An exposed β-strand poses a twofold chemical problem for a binder: its backbone needs hydrogen-bond partners in the correct register, and its bulky side chains need a complementary surface to cover them. The target here, a PepSY domain-containing protein from Halalkalibacter, presents such a strand to a 115-residue nanobody.

Target sequence: MSIGIWLQNKKGPQNITPETALKKVKKAMQPTHHISGSWIHMVPETVTRQSIDYHVYRGGISTATDTGTVQYEFLVATNSGTIIELKPL

Starting nanobody sequence: EVQLVESGGGLVQTGDSLRLSCAASGSISNAVFMAWFRQAPGKQRELVARVFSGGSTQYADFAKVRFTISRDTAKQTVYLQMSSLRPEDTAVYYCAVAWNDYLYWGQGTQVTVSS

This is the structural model for those sequences.
Amino acid sequence: MSIGIWLQNKKGPQNITPETALKKVKKAMQPTHHISGSWIHMVPETVTRQSIDYHVYRGGISTATDTGTVQYEFLVATNSGTIIELKPL
Amino acid sequence: EVQLVESGGGLVQTGDSLRLSCAASGSISNAVFMAWFRQAPGKQRELVARVFSGGSTQYADFAKVRFTISRDTAKQTVYLQMSSLRPEDTAVYYCAVAWNDYLYWGQGTQVTVSS
């Protein structure tokens, strides 16, 4: 078992970019929401939900409604862009 | 929290000029950059121009000659002066701000250039 192969394996899977992650969330919301703004924290976090650890980006979506603005916060898996959590604030 | 509001878009003729504005609410003192991106129908979003906290600028090749980015730090506002507009400049123009490891986007403002 060579040390070289072990070192190559430590590079690990690549994260999607924060910009790609935010785009995926926006795309999921656009059919049913009027998006007026968004943000993403570009440093990944680890969160635990139901005893499972997720490596995520945290971000937010502002939407316009008939009665004002509703803001959402999301967690998106860094390896896939899967939405782990999306909730109104 | 920071919100970005773009304005100044509209329908114009080939050869016209247009100035876009983006005002930030909330504190963005010493933002890493403020920028304009655009997205035409069926295309990927692309950088137009950005200005960094130290004042240096970066332009896409298509924008170098015809567009100027500037900012008013006191008003937390970034501008895009667009001159000699062409139909291929038709797009939604988005403001972006990078501050404290956060990236913020506005709603976008439509620019339509008719021939």

All structures and binding effects described here are computed, and none is measured. Residues are numbered sequentially along each chain, without an antibody numbering scheme.

In the starting model, CDR3 and the framework after it run alongside the target strand. Binder Asp101, Leu103, Trp105 and Gln107 form backbone hydrogen bonds with target Met42, Ile40, Ser38 and Ser36, respectively. Between them, binder Tyr102 lies against target Trp39 and His41, and binder Tyr104 also rests on Trp39. Elsewhere, binder Glu1 hydrogen-bonds to target Gln71, and binder Arg45 sits near the like charge of target Lys26. Each variant carries one or more nanobody substitutions and is compared with the incumbent, the best design up to that point.

The L103I variant, in CDR3, is predicted to reduce affinity. Isoleucine keeps both the backbone bond to target Ile40 and the packing against target Met42. The isomers differ in where they branch, but the contacts do not explain the loss.

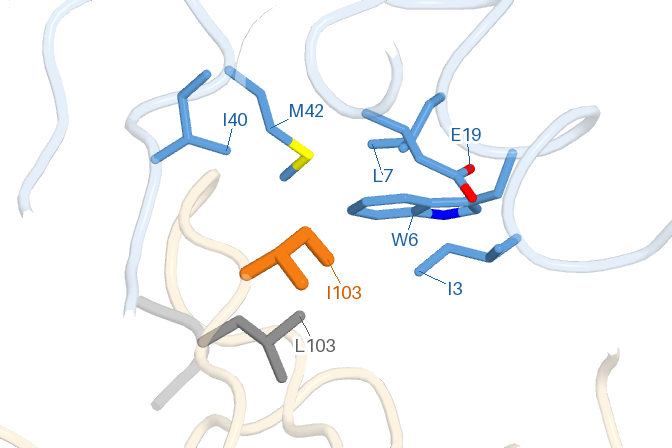
L103I near target Ile40 and Met42, with the old side chain gray, the new one orange and target residues blue. In every panel, a dashed line is a polar contact in that particular model; the description keeps to bonds found in a majority of the models.

Given D101M and Y102M, the next variant is expected to fall far short of the incumbent. No reliable complex emerges. Binder Asp101 ordinarily touches target Val43, and Tyr102 covers target Trp39 and His41. A flexible methionine may replace a flat ring poorly, although the two effects cannot be separated.

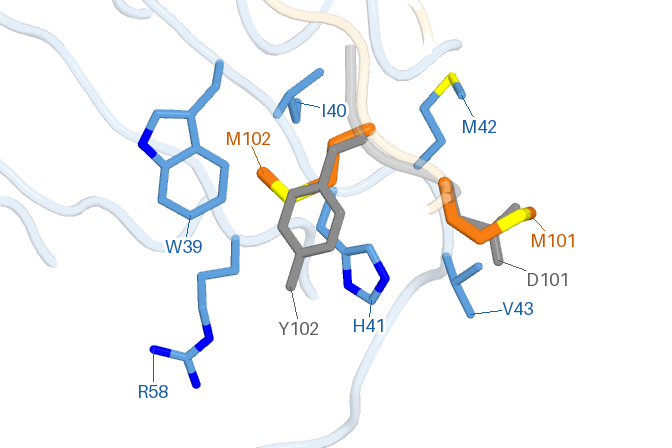
D101M and Y102M, laid onto the earlier pose, near target Trp39, His41, Met42 and Val43.

N100G appears to have little effect on modelled binding. In CDR3, Asn100 only grazes target His41, and glycine only grazes target Met42. The side chain therefore seems to contribute little.

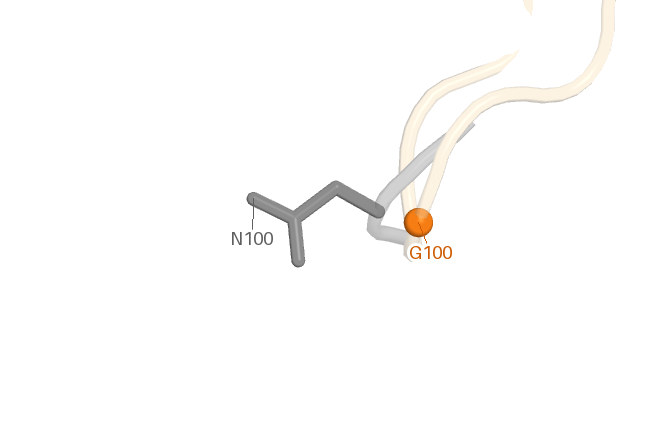
N100G, with no target residue close enough to be drawn.

D101S is affinity-neutral in the prediction. Serine gives up the packing against target Val43 but preserves the backbone bond to target Met42. This suggests that the main chain matters more here than the carboxylate.

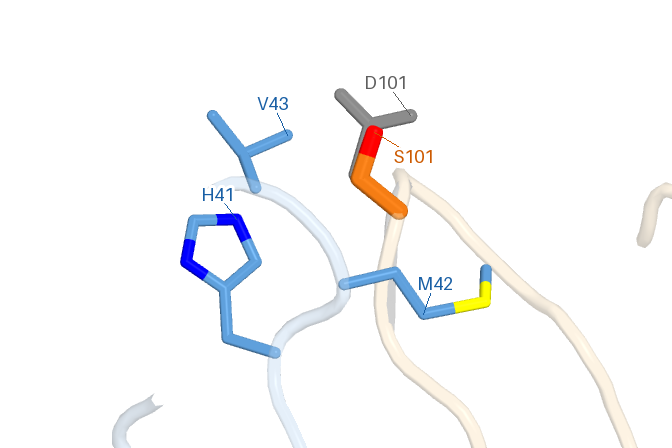
D101S near target His41, Met42 and Val43.

With Y102D and Y104L, the binder is expected to bind far more weakly than the incumbent. Both rings that rest on target Trp39 are removed, and the model finds no dependable binding mode. A small carboxylate and a branched aliphatic group probably cannot supply the broad surface that suits an indole.

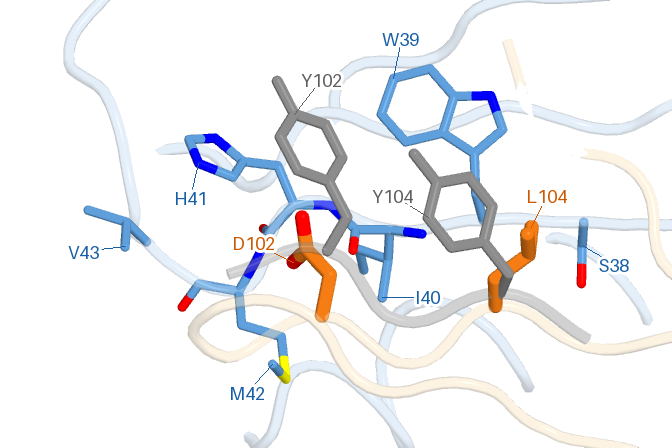
Y102D and Y104L, laid onto the earlier pose, near target Ser38, Trp39 and His41.

N100Q leaves predicted binding about where it was. The longer amide makes no persistent contact, whereas asparagine brushes target His41. Since both lengthening and deleting the side chain are tolerated, binder position 100 looks peripheral.

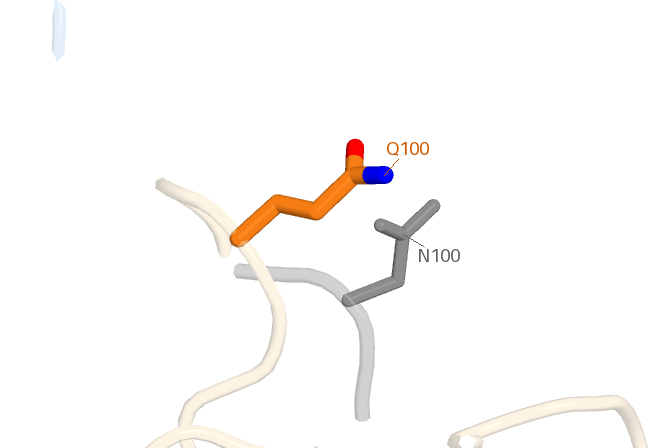
N100Q, with no target residue within drawing range.

The D101M and Y102Q pair is strongly affinity-reducing in the model, and its placement on the target is uncertain. Glutamine can hydrogen-bond but has no aromatic face to offer target Trp39 and His41. That is a plausible cause, though methionine at binder position 101 may also contribute.

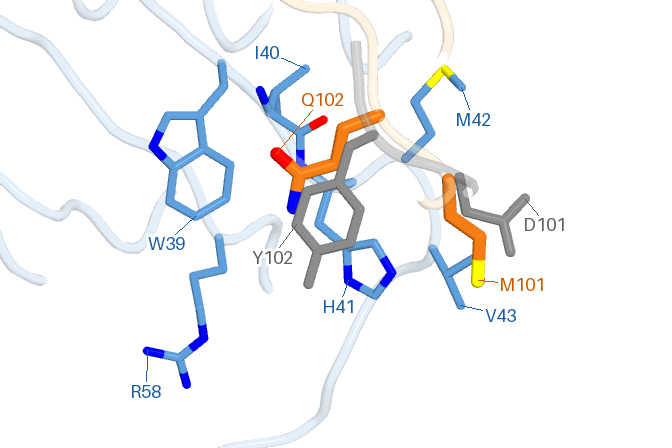
D101M and Y102Q, laid onto the earlier pose, near target Trp39, His41 and Val43.

Given D101S and Y102H, the variant is expected to trail the incumbent by a wide margin, and it yields no reliable complex. Because D101S alone is neutral, the histidine is the likely cause. Its smaller, more polar ring may cover target Trp39 and His41 inadequately, so aromaticity alone seems insufficient.

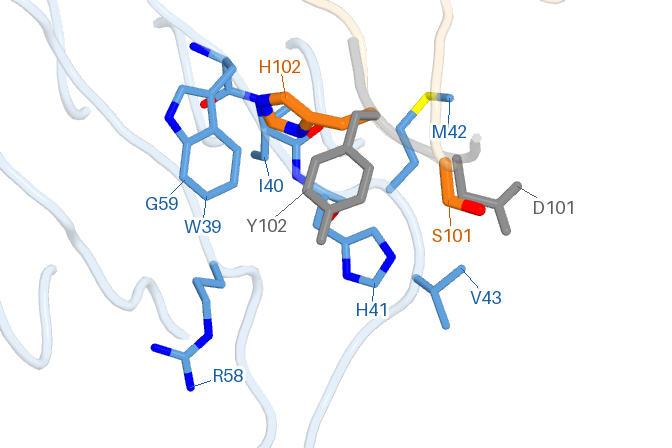
D101S and Y102H, laid onto the earlier pose, near target Trp39, His41 and Met42.

Y104I appears to impair computed binding severely. This single substitution removes a ring from target Trp39 and leaves the complex without a well-defined arrangement. Isoleucine is hydrophobic and favors strands, so the missing property is probably the flat shape of tyrosine or its hydroxyl.

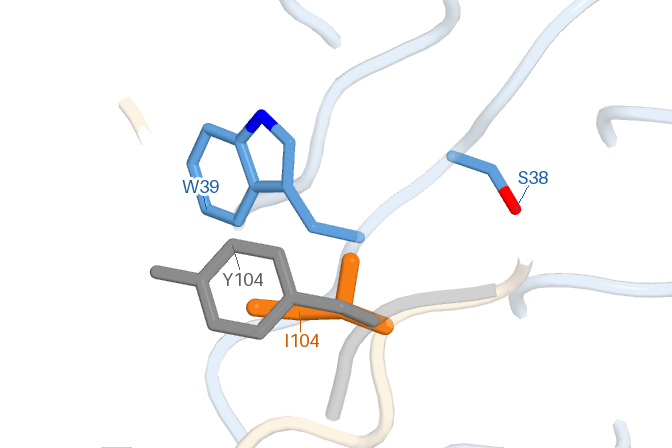
Y104I, laid onto the earlier pose, near target Ser38 and Trp39.

Y102W with L103I is predicted to enhance affinity. Binder Trp102 retains the contacts with target Trp39 and His41 and also reaches target Ile40, while Ile103 keeps the interactions of leucine. Since L103I alone is unfavorable, the gain probably comes from the larger indole covering more of the strand. Both substitutions enter the incumbent.

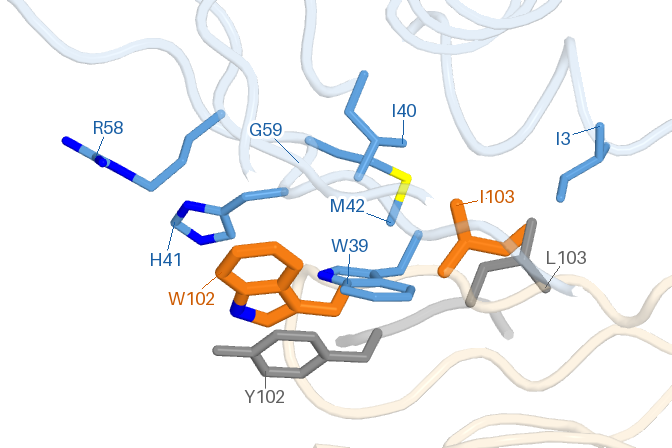
Y102W and L103I near target Trp39, Ile40, His41 and Met42.

With Q58M and Y104W, the variant is expected to fall well below this incumbent. Binder position 58, in CDR2, has no lasting target contact before or after, and Trp104 still lies against target Trp39. The contacts thus leave the large loss unexplained, and neither substitution can be singled out.

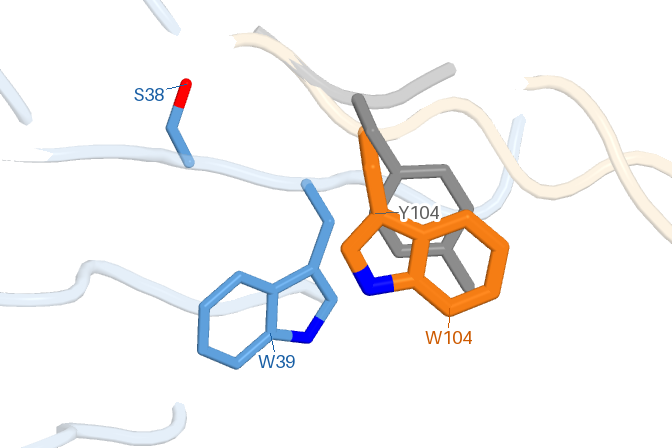
Y104W near target Ser38 and Trp39.

D101N with Y104P appears to weaken modelled binding sharply, and no trustworthy placement results. Asparagine is a conservative replacement next to target Met42 and Val43. Proline is the likelier culprit, since it removes a ring from target Trp39 and constrains the backbone between two strand-pairing binder residues, but its effect is not isolated.

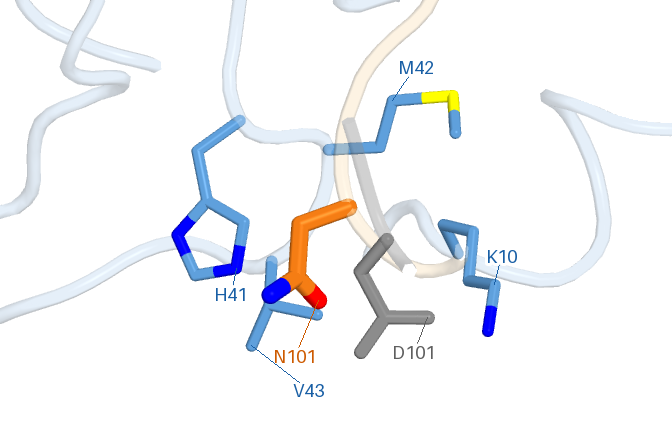
D101N, laid onto the earlier pose, near target His41, Met42 and Val43.

W102F is predicted to reduce affinity greatly. The indole spans target Trp39, Ile40 and His41, whereas the phenylalanine variant has no reliably modelled position. Phenylalanine is smaller than both tryptophan and tyrosine and lacks their hydrogen-bond donor, and either difference could matter.

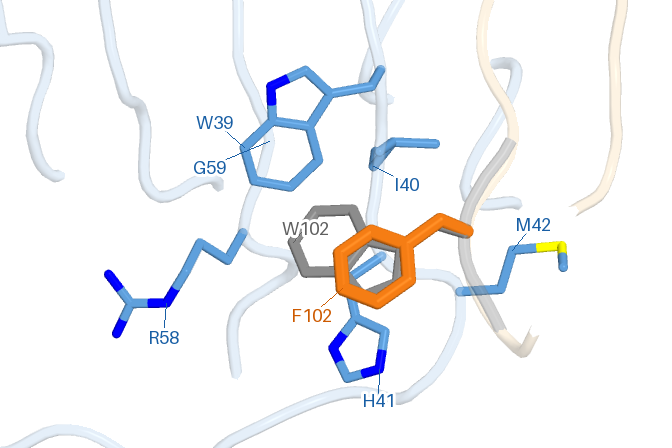
W102F near target Trp39, Ile40 and His41.

Given R50G and W99F, the variant is expected to surpass the incumbent. Neither Arg50 in CDR2 nor Trp99 in CDR3 holds a steady target contact beforehand. Afterward, Gly50 just reaches target Ile3, and Phe99 remains out of contact.

The main changes occur in the binder framework: Phe37 packs against target Leu7, Leu47 meets target Ile3, and Arg45 forms a salt bridge with target Glu19, while the packing of binder Ile103 on target Met42 is lost. Removing a long, charged side chain may let the target's N-terminal helix settle against this hydrophobic face, although W99F could share the credit. Both substitutions are carried forward.

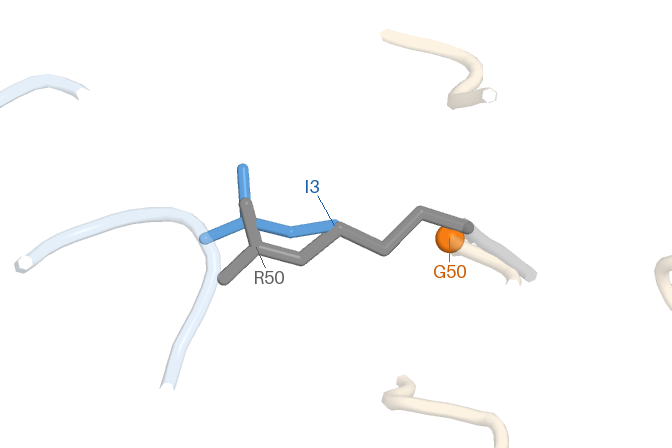
R50G near target Ile3.

F52Y with Q58A, both in CDR2, appears to damage predicted binding heavily. In the incumbent, binder Phe52 now lies against target Ser2 and Ile3, while binder Gln58 touches Ser2 and hydrogen-bonds to the Ile3 backbone. Tyrosine trades that packing for hydrogen bonds to the backbone of target Met1 and Ile3, and alanine loses contact altogether. Binder Phe33 and Ile103 also release target Trp6, although Ile103 regains target Met42. The pattern suggests a looser hold on the helix.

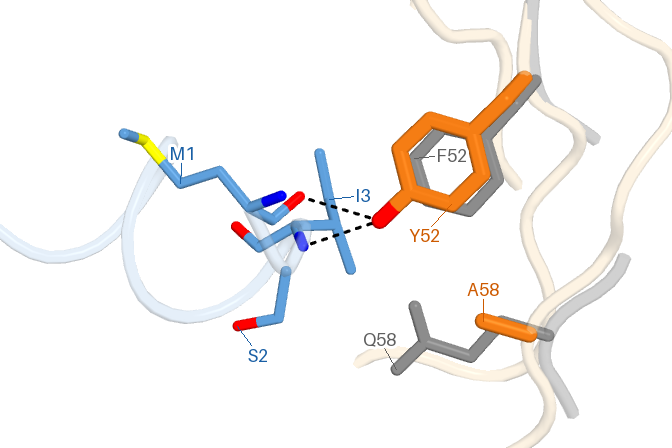
F52Y and Q58A near target Met1, Ser2 and Ile3.

A31L, in CDR1, is affinity-enhancing in the prediction. Neither alanine nor leucine makes a sustained target contact. However, neighboring binder Val32 gains packing against target Trp6, while a hydrogen bond between binder Gln3 and target Ser62 disappears. The benefit is presumably indirect, perhaps through a shift of the loop. This variant becomes the incumbent.

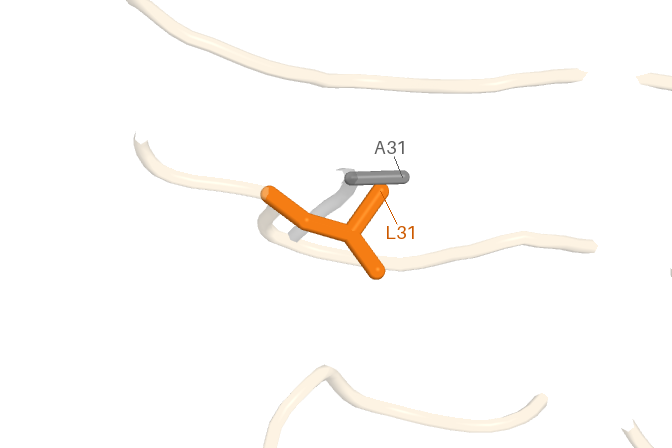
A31L, with no target residue near enough to be drawn.

With F52Y and I103L, the variant is expected to roughly equal the incumbent. Binder Tyr52 keeps the packing on target Ile3 and bonds to its backbone, but no longer packs on target Ser2. Binder Leu103 keeps target Trp6 and the backbone bond to Ile40, and adds contacts with target Leu7 and Met42. Tyrosine is thus tolerated in this setting, which points to Q58A as the likelier cause of the earlier loss, though compensation by leucine is possible. Neither substitution is retained.

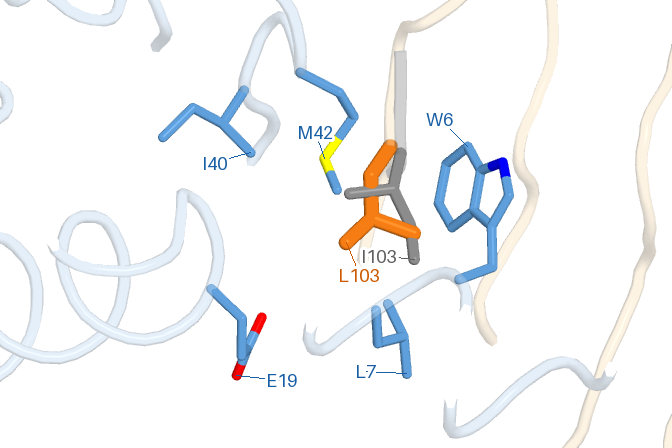
I103L near target Trp6, Leu7, Ile40 and Met42.

G50R with W102F appears to impair computed binding markedly. The restored arginine only skims target Met1, Ser2 and Trp6, and Phe102 keeps target Trp39 and His41 but loses Ile40. Binder Ile103 picks up target Ile3, yet the Phe37 and Leu47 packing and the Arg45 salt bridge vanish, and binder Arg45 is again near target Lys26. This reversal supports the idea that Arg50 obstructs the helix, although W102F, already harmful alone, could account for much of the loss.

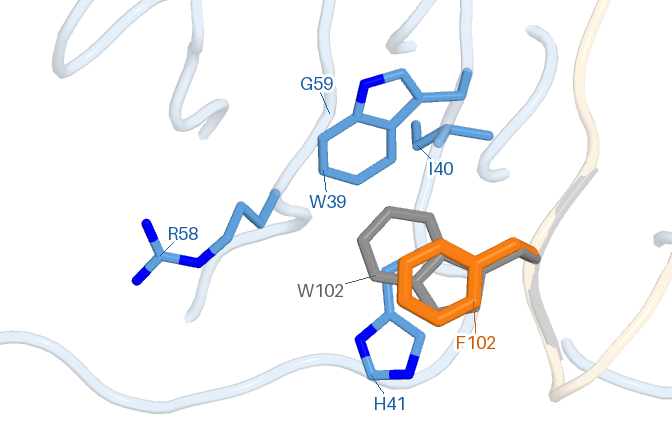
W102F near target Trp39, Ile40 and His41.

The best design overall carries A31L, R50G, W99F, Y102W and L103I. It is predicted to bind far better than the starting nanobody, and its interface is modelled with confidence.

Final nanobody sequence: EVQLVESGGGLVQTGDSLRLSCAASGSISNLVFMAWFRQAPGKQRELVAGVFSGGSTQYADFAKVRFTISRDTAKQTVYLQMSSLRPEDTAVYYCAVAFNDWIYWGQGTQVTVSS

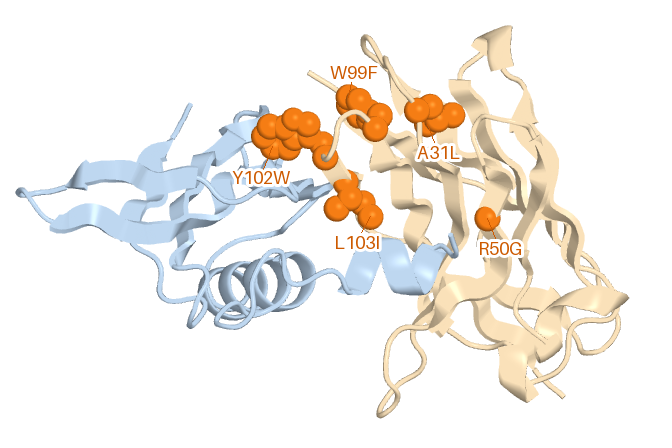
The whole final complex, with the target pale blue, the binder pale orange and side chains that differ from the start shown as orange spheres.

The predictions favor a binder that engages both the target's strand and its N-terminal helix. Along the strand, binder positions 101, 103 and 105 pair through their backbones with target Met42, Ile40 and Ser38. Position 102 does best with tryptophan, which covers target Trp39, Ile40 and His41, and position 104 with tyrosine against Trp39. Position 103 suits a branched aliphatic residue, with the choice between leucine and isoleucine apparently depending on context. Position 100 tolerates glycine or glutamine, and position 101 tolerates serine.

At the helix, the models favor a hydrophobic surface for target Ile3, Trp6 and Leu7, supplied by binder Val32, Phe33, Phe37, Leu47, Phe52, Ala98 and Ile103. Glycine at binder position 50, introduced together with Phe99, seems to leave the necessary room, and Leu31 helps without direct contact. Binder Gln58 provides a hydrogen bond to the target Ile3 backbone. Binder Arg45 and Trp105 supply polar partners for target Glu19, although Arg45 remains close to the like charge of target Lys23.

The predictions argue most clearly against smaller or nonaromatic residues at binder position 102 and against replacing Tyr104. On evidence from paired substitutions only, they also disfavor arginine at position 50 and removal of the Gln58 side chain.